Mutating a nanobody against bacterial spore protein SP21

The site on spore protein SP21 posed a problem of mixed chemistry. Its strands presented aromatic and aliphatic side chains, while nearby loops placed prolines among acidic and basic residues. A binder had to cover nonpolar surface without stranding charged groups away from water. All structures and binding changes described here were computed, not measured in the laboratory.

Target sequence: MYRAGVERARRRNRVSRVPYENPNRRVWIPSVDVYETDNEYIINAELPGVSREDIAVELKNEVLLIKGERKPADNLLKGANLVKGESVYGPFTRRFILPPDADADNVKARYTNGVLSVVIPKRKEVQPKRVEIEVK

Starting nanobody: QVQLVESGGGLVQAGGSLRLSCAASGFTLSRAYTAWYRQAPGKEREWVAAIRGISGSTKYADSVKGRFTISRDNAKNTVYLQMNSLKPEDTAVYYCYVWNWTRYWGQGTQVTVSA

Computed backbone of the complex, before any changes:
Amino acid sequence: MYRAGVERARRRNRVSRVPYENPNRRVWIPSVDVYETDNEYIINAELPGVSREDIAVELKNEVLLIKGERKPADNLLKGANLVKGESVYGPFTRRFILPPDADADNVKARYTNGVLSVVIPKRKEVQPKRVEIEVK
Amino acid sequence: QVQLVESGGGLVQAGGSLRLSCAASGFTLSRAYTAWYRQAPGKEREWVAAIRGISGSTKYADSVKGRFTISRDNAKNTVYLQMNSLKPEDTAVYYCYVWNWTRYWGQGTQVTVSA
Repeated sequence: MYRAGVERARRRNRVSRVPYENPNRRVWIPSVDVYETDNEYIINAELPGVSREDIAVELKNEVLLIKGERKPADNLLKGANLVKGESVYGPFTRRFILPPDADADNVKARYTNGVLSVVIPKRKEVQPKRVEIEVK
Repeated sequence: QVQLVESGGGLVQAGGSLRLSCAASGFTLSRAYTAWYRQAPGKEREWVAAIRGISGSTKYADSVKGRFTISRDNAKNTVYLQMNSLKPEDTAVYYCYVWNWTRYWGQGTQVTVSA
């Protein structure tokens, strides 16, 4: 059973504003499905209610980072009291290590209907090149 | 816990053959990207061959094409590198690399090709 003060959080009439010692503060971990085709790796992250401006996608050194913040929809809650809260809000992060054949230079991302789709092409095999070092 | 156990390395004369094995436990290889890398003394670790996830397609570095064959036995949860027509330049520690959204490296097995 959570502390008795948790039932009083609804009486504070505040949307997801978390004091330093809120016992219900949890980290939201977005659900992700990953797919592989012959030519691509595809990551679908479910980010319901997250504004595109609050999402960052970075890919460096075979590490894909998806991060941002999930915020309550304040404009829809004006004048409303929270009666039951099951959602988790706040900053989020997902990290994925990609295989060496991922083509980091041609990653594409699309955000539609609360789903972020990150498409990472597989690199075509390139012949190892022996670089002749010329002495000037 | 995940373990990758490489075996099959050794000393061989130029022109000879070796078969390396990478047996996985705690982890299923049939959907994983699996590769062999090698590292000669004083050099960076270099990619040698790979067998891709569910498709099972294979790719090779140009330096080993036609001489090396990567394969996977899903029933034994093991990946192999058949190395034929070995050259002294192939002398290196060979590492198994497995990726299924987490990276795993084996400890390496030494291959030494004498002239």

Residues are numbered sequentially along each chain, not by an antibody scheme, and belong to the nanobody unless assigned to the target. The starting design served as the first lead.

1. Tyr33Leu/Arg52Asn changed two contact residues. Tyr33 in CDR1 lay against target Pro99, Pro100 and Asp101, while Arg52 in CDR2 formed a salt bridge with that aspartate, close to the like charge of target Lys122. The calculation disfavored the variant. No reliable pose emerged, perhaps because ring packing and an ion pair were surrendered together.

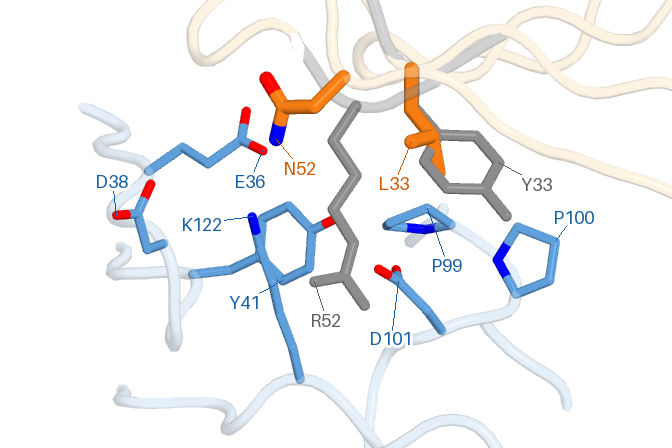
Tyr33Leu/Arg52Asn is laid onto the earlier pose near target Pro99, Asp101 and Lys122, with old side chains gray, new ones orange and target residues blue. Dashes in these pictures mark polar contacts in a single prediction; the discussion ignores those that don't recur across predictions.

2. Arg31Pro/Tyr33Phe/Arg52Ser altered the same pair plus Arg31, a CDR1 residue without lasting target contact. The result was a predicted loss, with no dependable placement. Phenylalanine preserved the ring, so the missing hydroxyl, the missing salt bridge or a proline-stiffened loop could have been responsible.

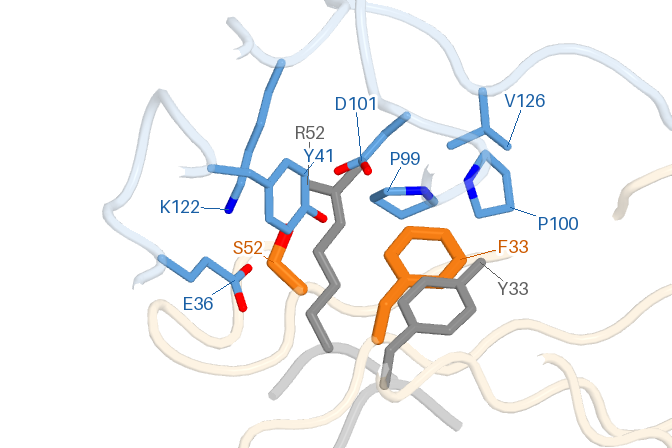
Tyr33Phe and Arg52Ser are shown with target Pro99, Asp101 and Lys122.

3. Tyr33Leu/Ile54Thr replaced the ring beside the target prolines and a CDR2 isoleucine that made no steady contact. The modelled interface deteriorated, and the pose was uncertain. Keeping Arg52 had not been enough to support this pair of mutations.

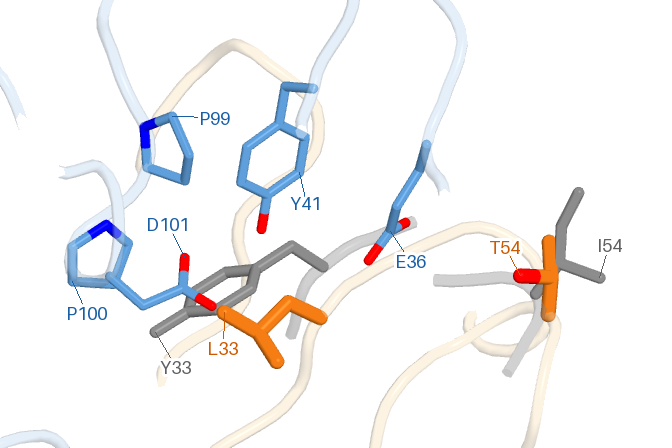
Tyr33Leu/Ile54Thr is shown near target Pro99, Pro100 and Asp101.

4. Ile54Thr/Lys59Leu combined the same threonine with a mutation of Lys59, a CDR2 residue that only grazed target Glu125. A predicted gain made this the current lead. Leu59 rested against target Asp101, while Thr54 made no regular contact. A compact nonpolar side chain may have fitted better than flexible lysine, although the mutations were not separated.

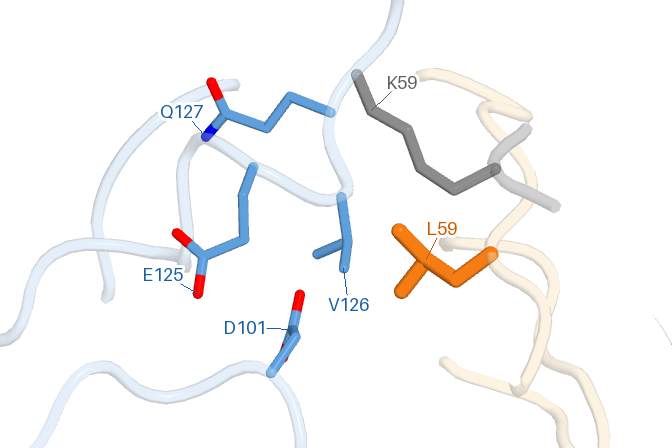
Lys59Leu is shown with target Asp101 and Glu125.

5. Tyr33Leu/Arg52Asn/Ser55Gly again replaced the ring on the target prolines and the arginine paired with target Asp101, and also removed a CDR2 serine that brushed target Asp38. The calculation favored the variant, which became the current lead. In a shifted pose, Leu33 kept the tyrosine's partners, Asn52 hydrogen-bonded to target Tyr41, Asp101 and Lys122, and Leu59 reached target Arg123.

A neutral amide can serve both an acid and a base, and probably relieved repulsion from the lysine. Yet the same pair had lost in variant 1, so its value apparently depended on Thr54, Gly55 or Leu59.

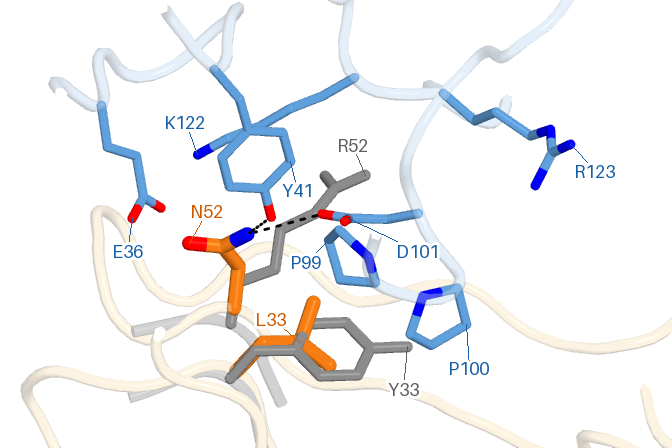
Tyr33Leu and Arg52Asn are shown with target Tyr41, Pro99, Asp101 and Lys122.

6. Trp101Phe/Arg103His altered CDR3, where Trp101 covered target Val34, Tyr41, Ile43 and Phe96, and Arg103 leaned on target Ile97. A large predicted loss followed, leaving no credible pose. Phenylalanine may have been too small for this hydrophobic patch, though histidine also lacked the arginine's reach.

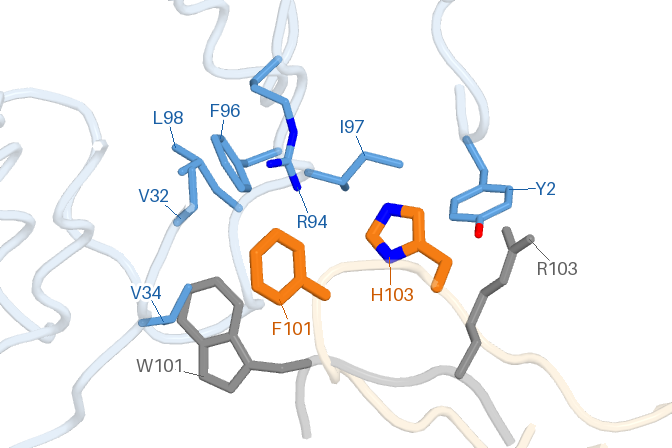
Trp101Phe/Arg103His is shown with target Val34, Phe96 and Ile97.

7. Leu59Pro/Trp99Phe replaced the leucine touching target Asp101, Arg123 and Glu125, and a CDR3 tryptophan that met target Tyr41 and Pro99 and hydrogen-bonded to the target Ile97 backbone. The modelled interface deteriorated sharply, and docking was unresolved. Phenylalanine has no side-chain hydrogen-bond donor, and proline may have distorted the backbone.

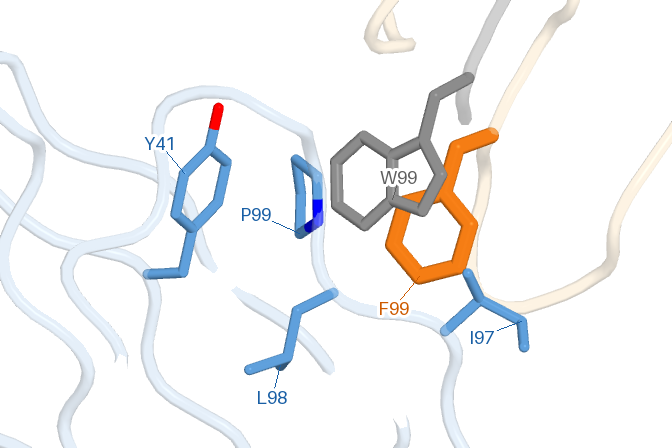
Trp99Phe is shown with target Tyr41, Ile97 and Pro99.

8. Thr54Arg/Leu59Lys put positive charges in place of that leucine and of Thr54, which now hydrogen-bonded to target Glu36 and touched target Asp38. The calculation strongly disfavored the pair and found no convincing pose. Despite the nearby acids, long cations seemed poor substitutes, and Lys59 might have been repelled by target Arg123.

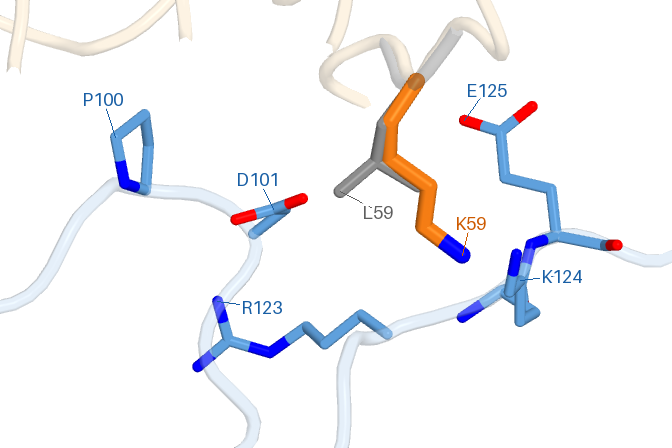
Leu59Lys is laid onto the earlier pose beside target Asp101, Arg123 and Glu125.

9. Asn52Arg/Trp99Tyr/Arg103Gln changed the hydrogen-bonding asparagine and two residues that engaged target Ile97. The outcome was a predicted loss. The pose shifted, and Arg52 regained its salt bridge to target Asp101 but again lay near target Lys122. Tyr99 kept the backbone hydrogen bond and Gln103 still touched target Ile97, while Leu33 lost target Pro99. Restoring the ion pair apparently did not offset the other changes.

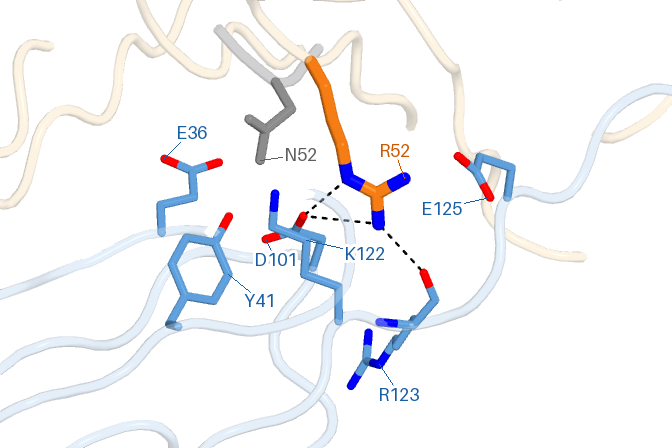
Asn52Arg is shown with target Tyr41, Asp101, Lys122 and Arg123.

10. Leu33Arg/Leu59Val/Trp101Tyr altered the contacts with the target's proline loop, its Arg123 region and its hydrophobic patch, respectively. The predicted loss was large, and no pose could be trusted. A charge against the prolines or reduced bulk at the other two positions could each have contributed.

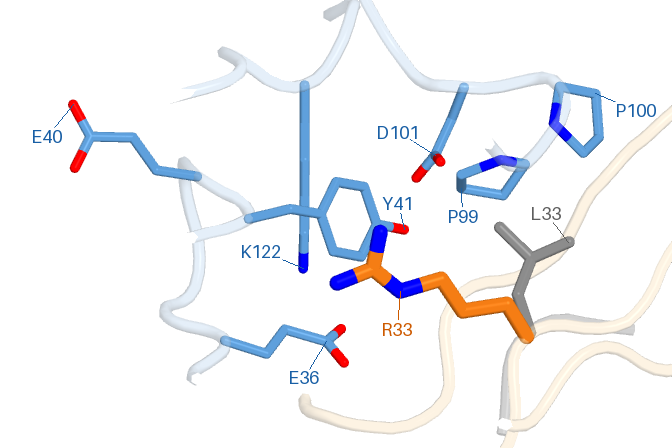
Leu33Arg is laid onto the earlier pose near target Pro99, Pro100 and Asp101.

11. Asn52Thr/Thr58Ser/Tyr97Arg replaced the amide linking target Tyr41, Asp101 and Lys122, a CDR2 threonine skimming target Glu125 and Gln127, and a CDR3 tyrosine lightly touching target Ile97 through Pro100. The variant was heavily disfavored by the calculation and lacked a settled pose. Threonine was perhaps too short for the polar network, and Arg97 brought charge to a nonpolar surface.

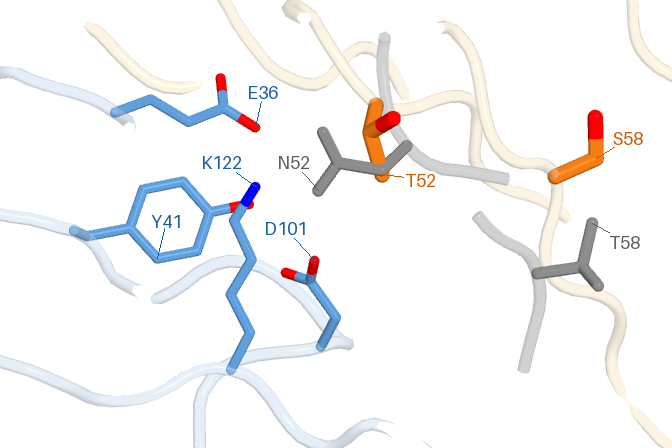
Asn52Thr/Thr58Ser is shown near target Tyr41, Asp101 and Lys122.

12. Asn52Tyr/Gly55Ala enlarged the same asparagine and the glycine lying just within reach of target Asp38. The modelled interface deteriorated greatly, with no well-defined placement. The ring may have crowded the polar site, or alanine may have resisted a turn that glycine allowed.

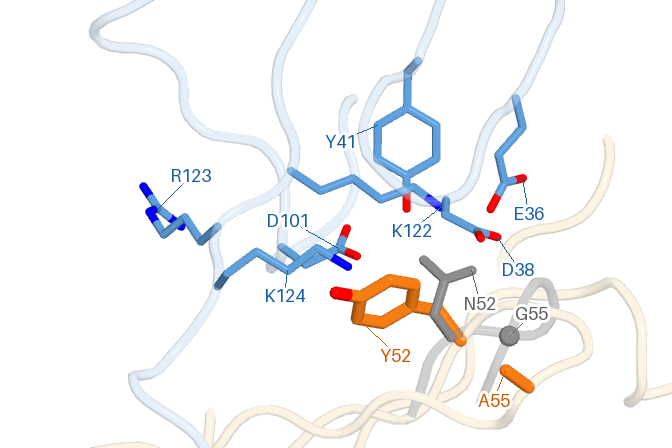
Asn52Tyr/Gly55Ala is laid onto the earlier pose near target Asp38, Tyr41 and Asp101.

13. Thr34Met/Ala50Ile changed a CDR1 threonine with no persistent contact and a CDR2 alanine that scarcely reached target Pro100. The modelled interface improved, and both mutations entered the current lead. Ile50 pressed against target Pro100 and Asp101, framework Tyr37 also met that proline, and Arg103 regained the starting design's salt bridge with target Glu62. Isoleucine plausibly filled a gap, though Met34, still without steady contact, could have helped indirectly.

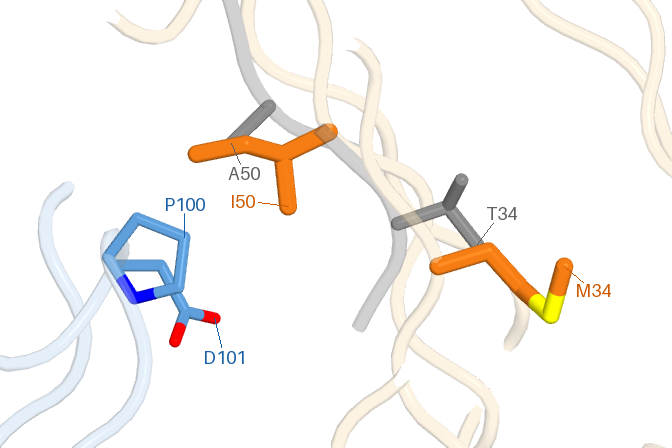
Thr34Met/Ala50Ile is shown with target Pro100 and Asp101.

14. Leu33Met/Leu59Lys/Trp99Tyr replaced the leucine on the target prolines, the leucine beside target Arg123 and Glu125, and the tryptophan bonded to the target Ile97 backbone. A large predicted loss resulted, without a reliable pose. Lys59 had also featured in the loss of variant 8, making it a suspect, but neither variant isolated it.

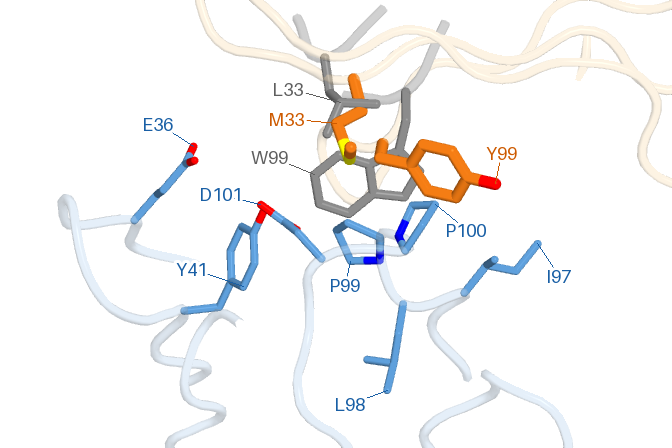
Leu33Met and Trp99Tyr are shown with target Ile97, Pro99 and Pro100.

15. Phe27Ile/Leu59Ile changed a CDR1 residue without steady contact and the leucine against target Arg123 and Glu125. The prediction was essentially unchanged, and the current lead was retained. Ile27 likewise made no steady contact, while Ile59 kept only the glutamate. Position 59 seemed to tolerate another nonpolar side chain of the same size.

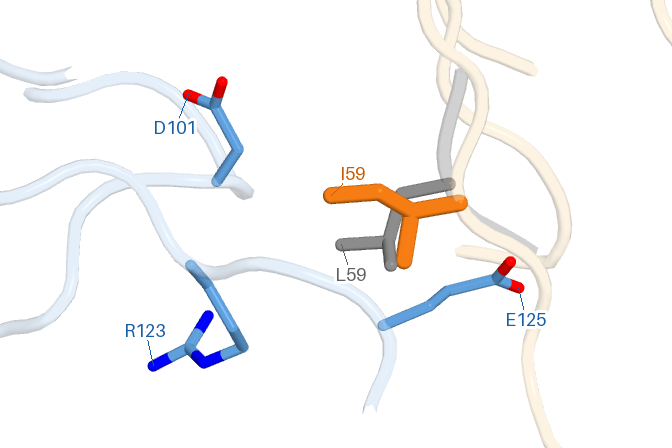
Leu59Ile is shown with target Asp101, Arg123 and Glu125.

16. Leu33Met/Tyr97Met changed two residues resting on target Pro100, of which Leu33 also touched target Pro99 and Asp101. The calculation strongly disfavored the variant. Both methionines still met Pro100, but Met33 lost Asp101, and Trp101 traded target Tyr41 for Val32. Flexible chains may have gripped the loop less well, although these modest contact changes did not explain the size of the loss.

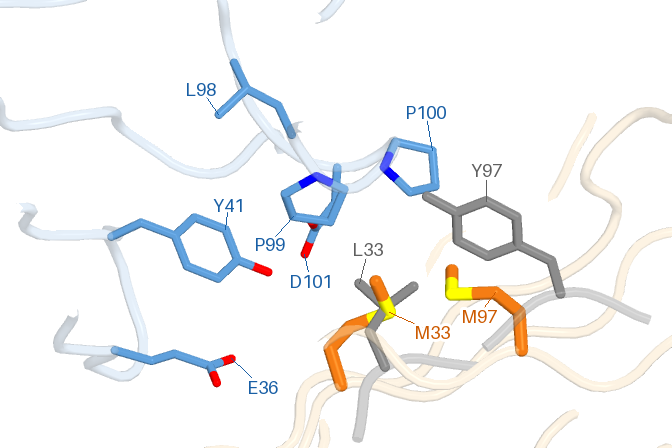
Leu33Met/Tyr97Met is shown with target Tyr41, Pro99, Pro100 and Asp101.

Variant 13 was the best design overall, carrying Tyr33Leu/Thr34Met/Ala50Ile/Arg52Asn/Ile54Thr/Ser55Gly/Lys59Leu. Its interface was confidently modelled and represented a large predicted gain over the start.

Final nanobody: QVQLVESGGGLVQAGGSLRLSCAASGFTLSRALMAWYRQAPGKEREWVAIINGTGGSTLYADSVKGRFTISRDNAKNTVYLQMNSLKPEDTAVYYCYVWNWTRYWGQGTQVTVSA

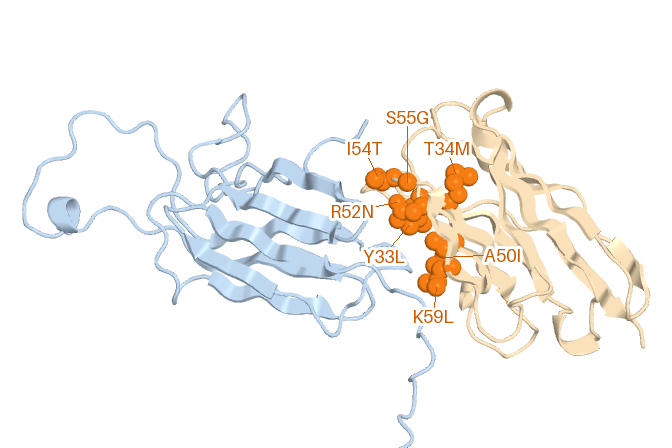
The final complex is shown with the target pale blue, the nanobody pale orange and side chains differing from the start as orange spheres.

For this target, the predictions favored enclosing its Pro100 with aliphatic Leu33 and Ile50 and aromatic Tyr37, Trp47 and Tyr97. They also favored retaining both CDR3 tryptophans: Trp101 over target Val34, Tyr41, Ile43 and Phe96, and Trp99 donating a hydrogen bond to the target Ile97 backbone.

Among the polar contacts, the preferred arrangement placed neutral Asn52 between target Tyr41, Asp101 and Lys122, with Thr54 bonded to target Glu36, glycine at 55, and leucine or isoleucine at 59. Arg103 and framework Lys65 supplied salt bridges to target Glu62 and Glu125.

Combinations that shrank the tryptophans, placed methionine or arginine at 33 or 97, or returned positive charge to 52 or 59 were disfavored. Because mutations were always tested in groups, these preferences applied most safely to the set as a whole.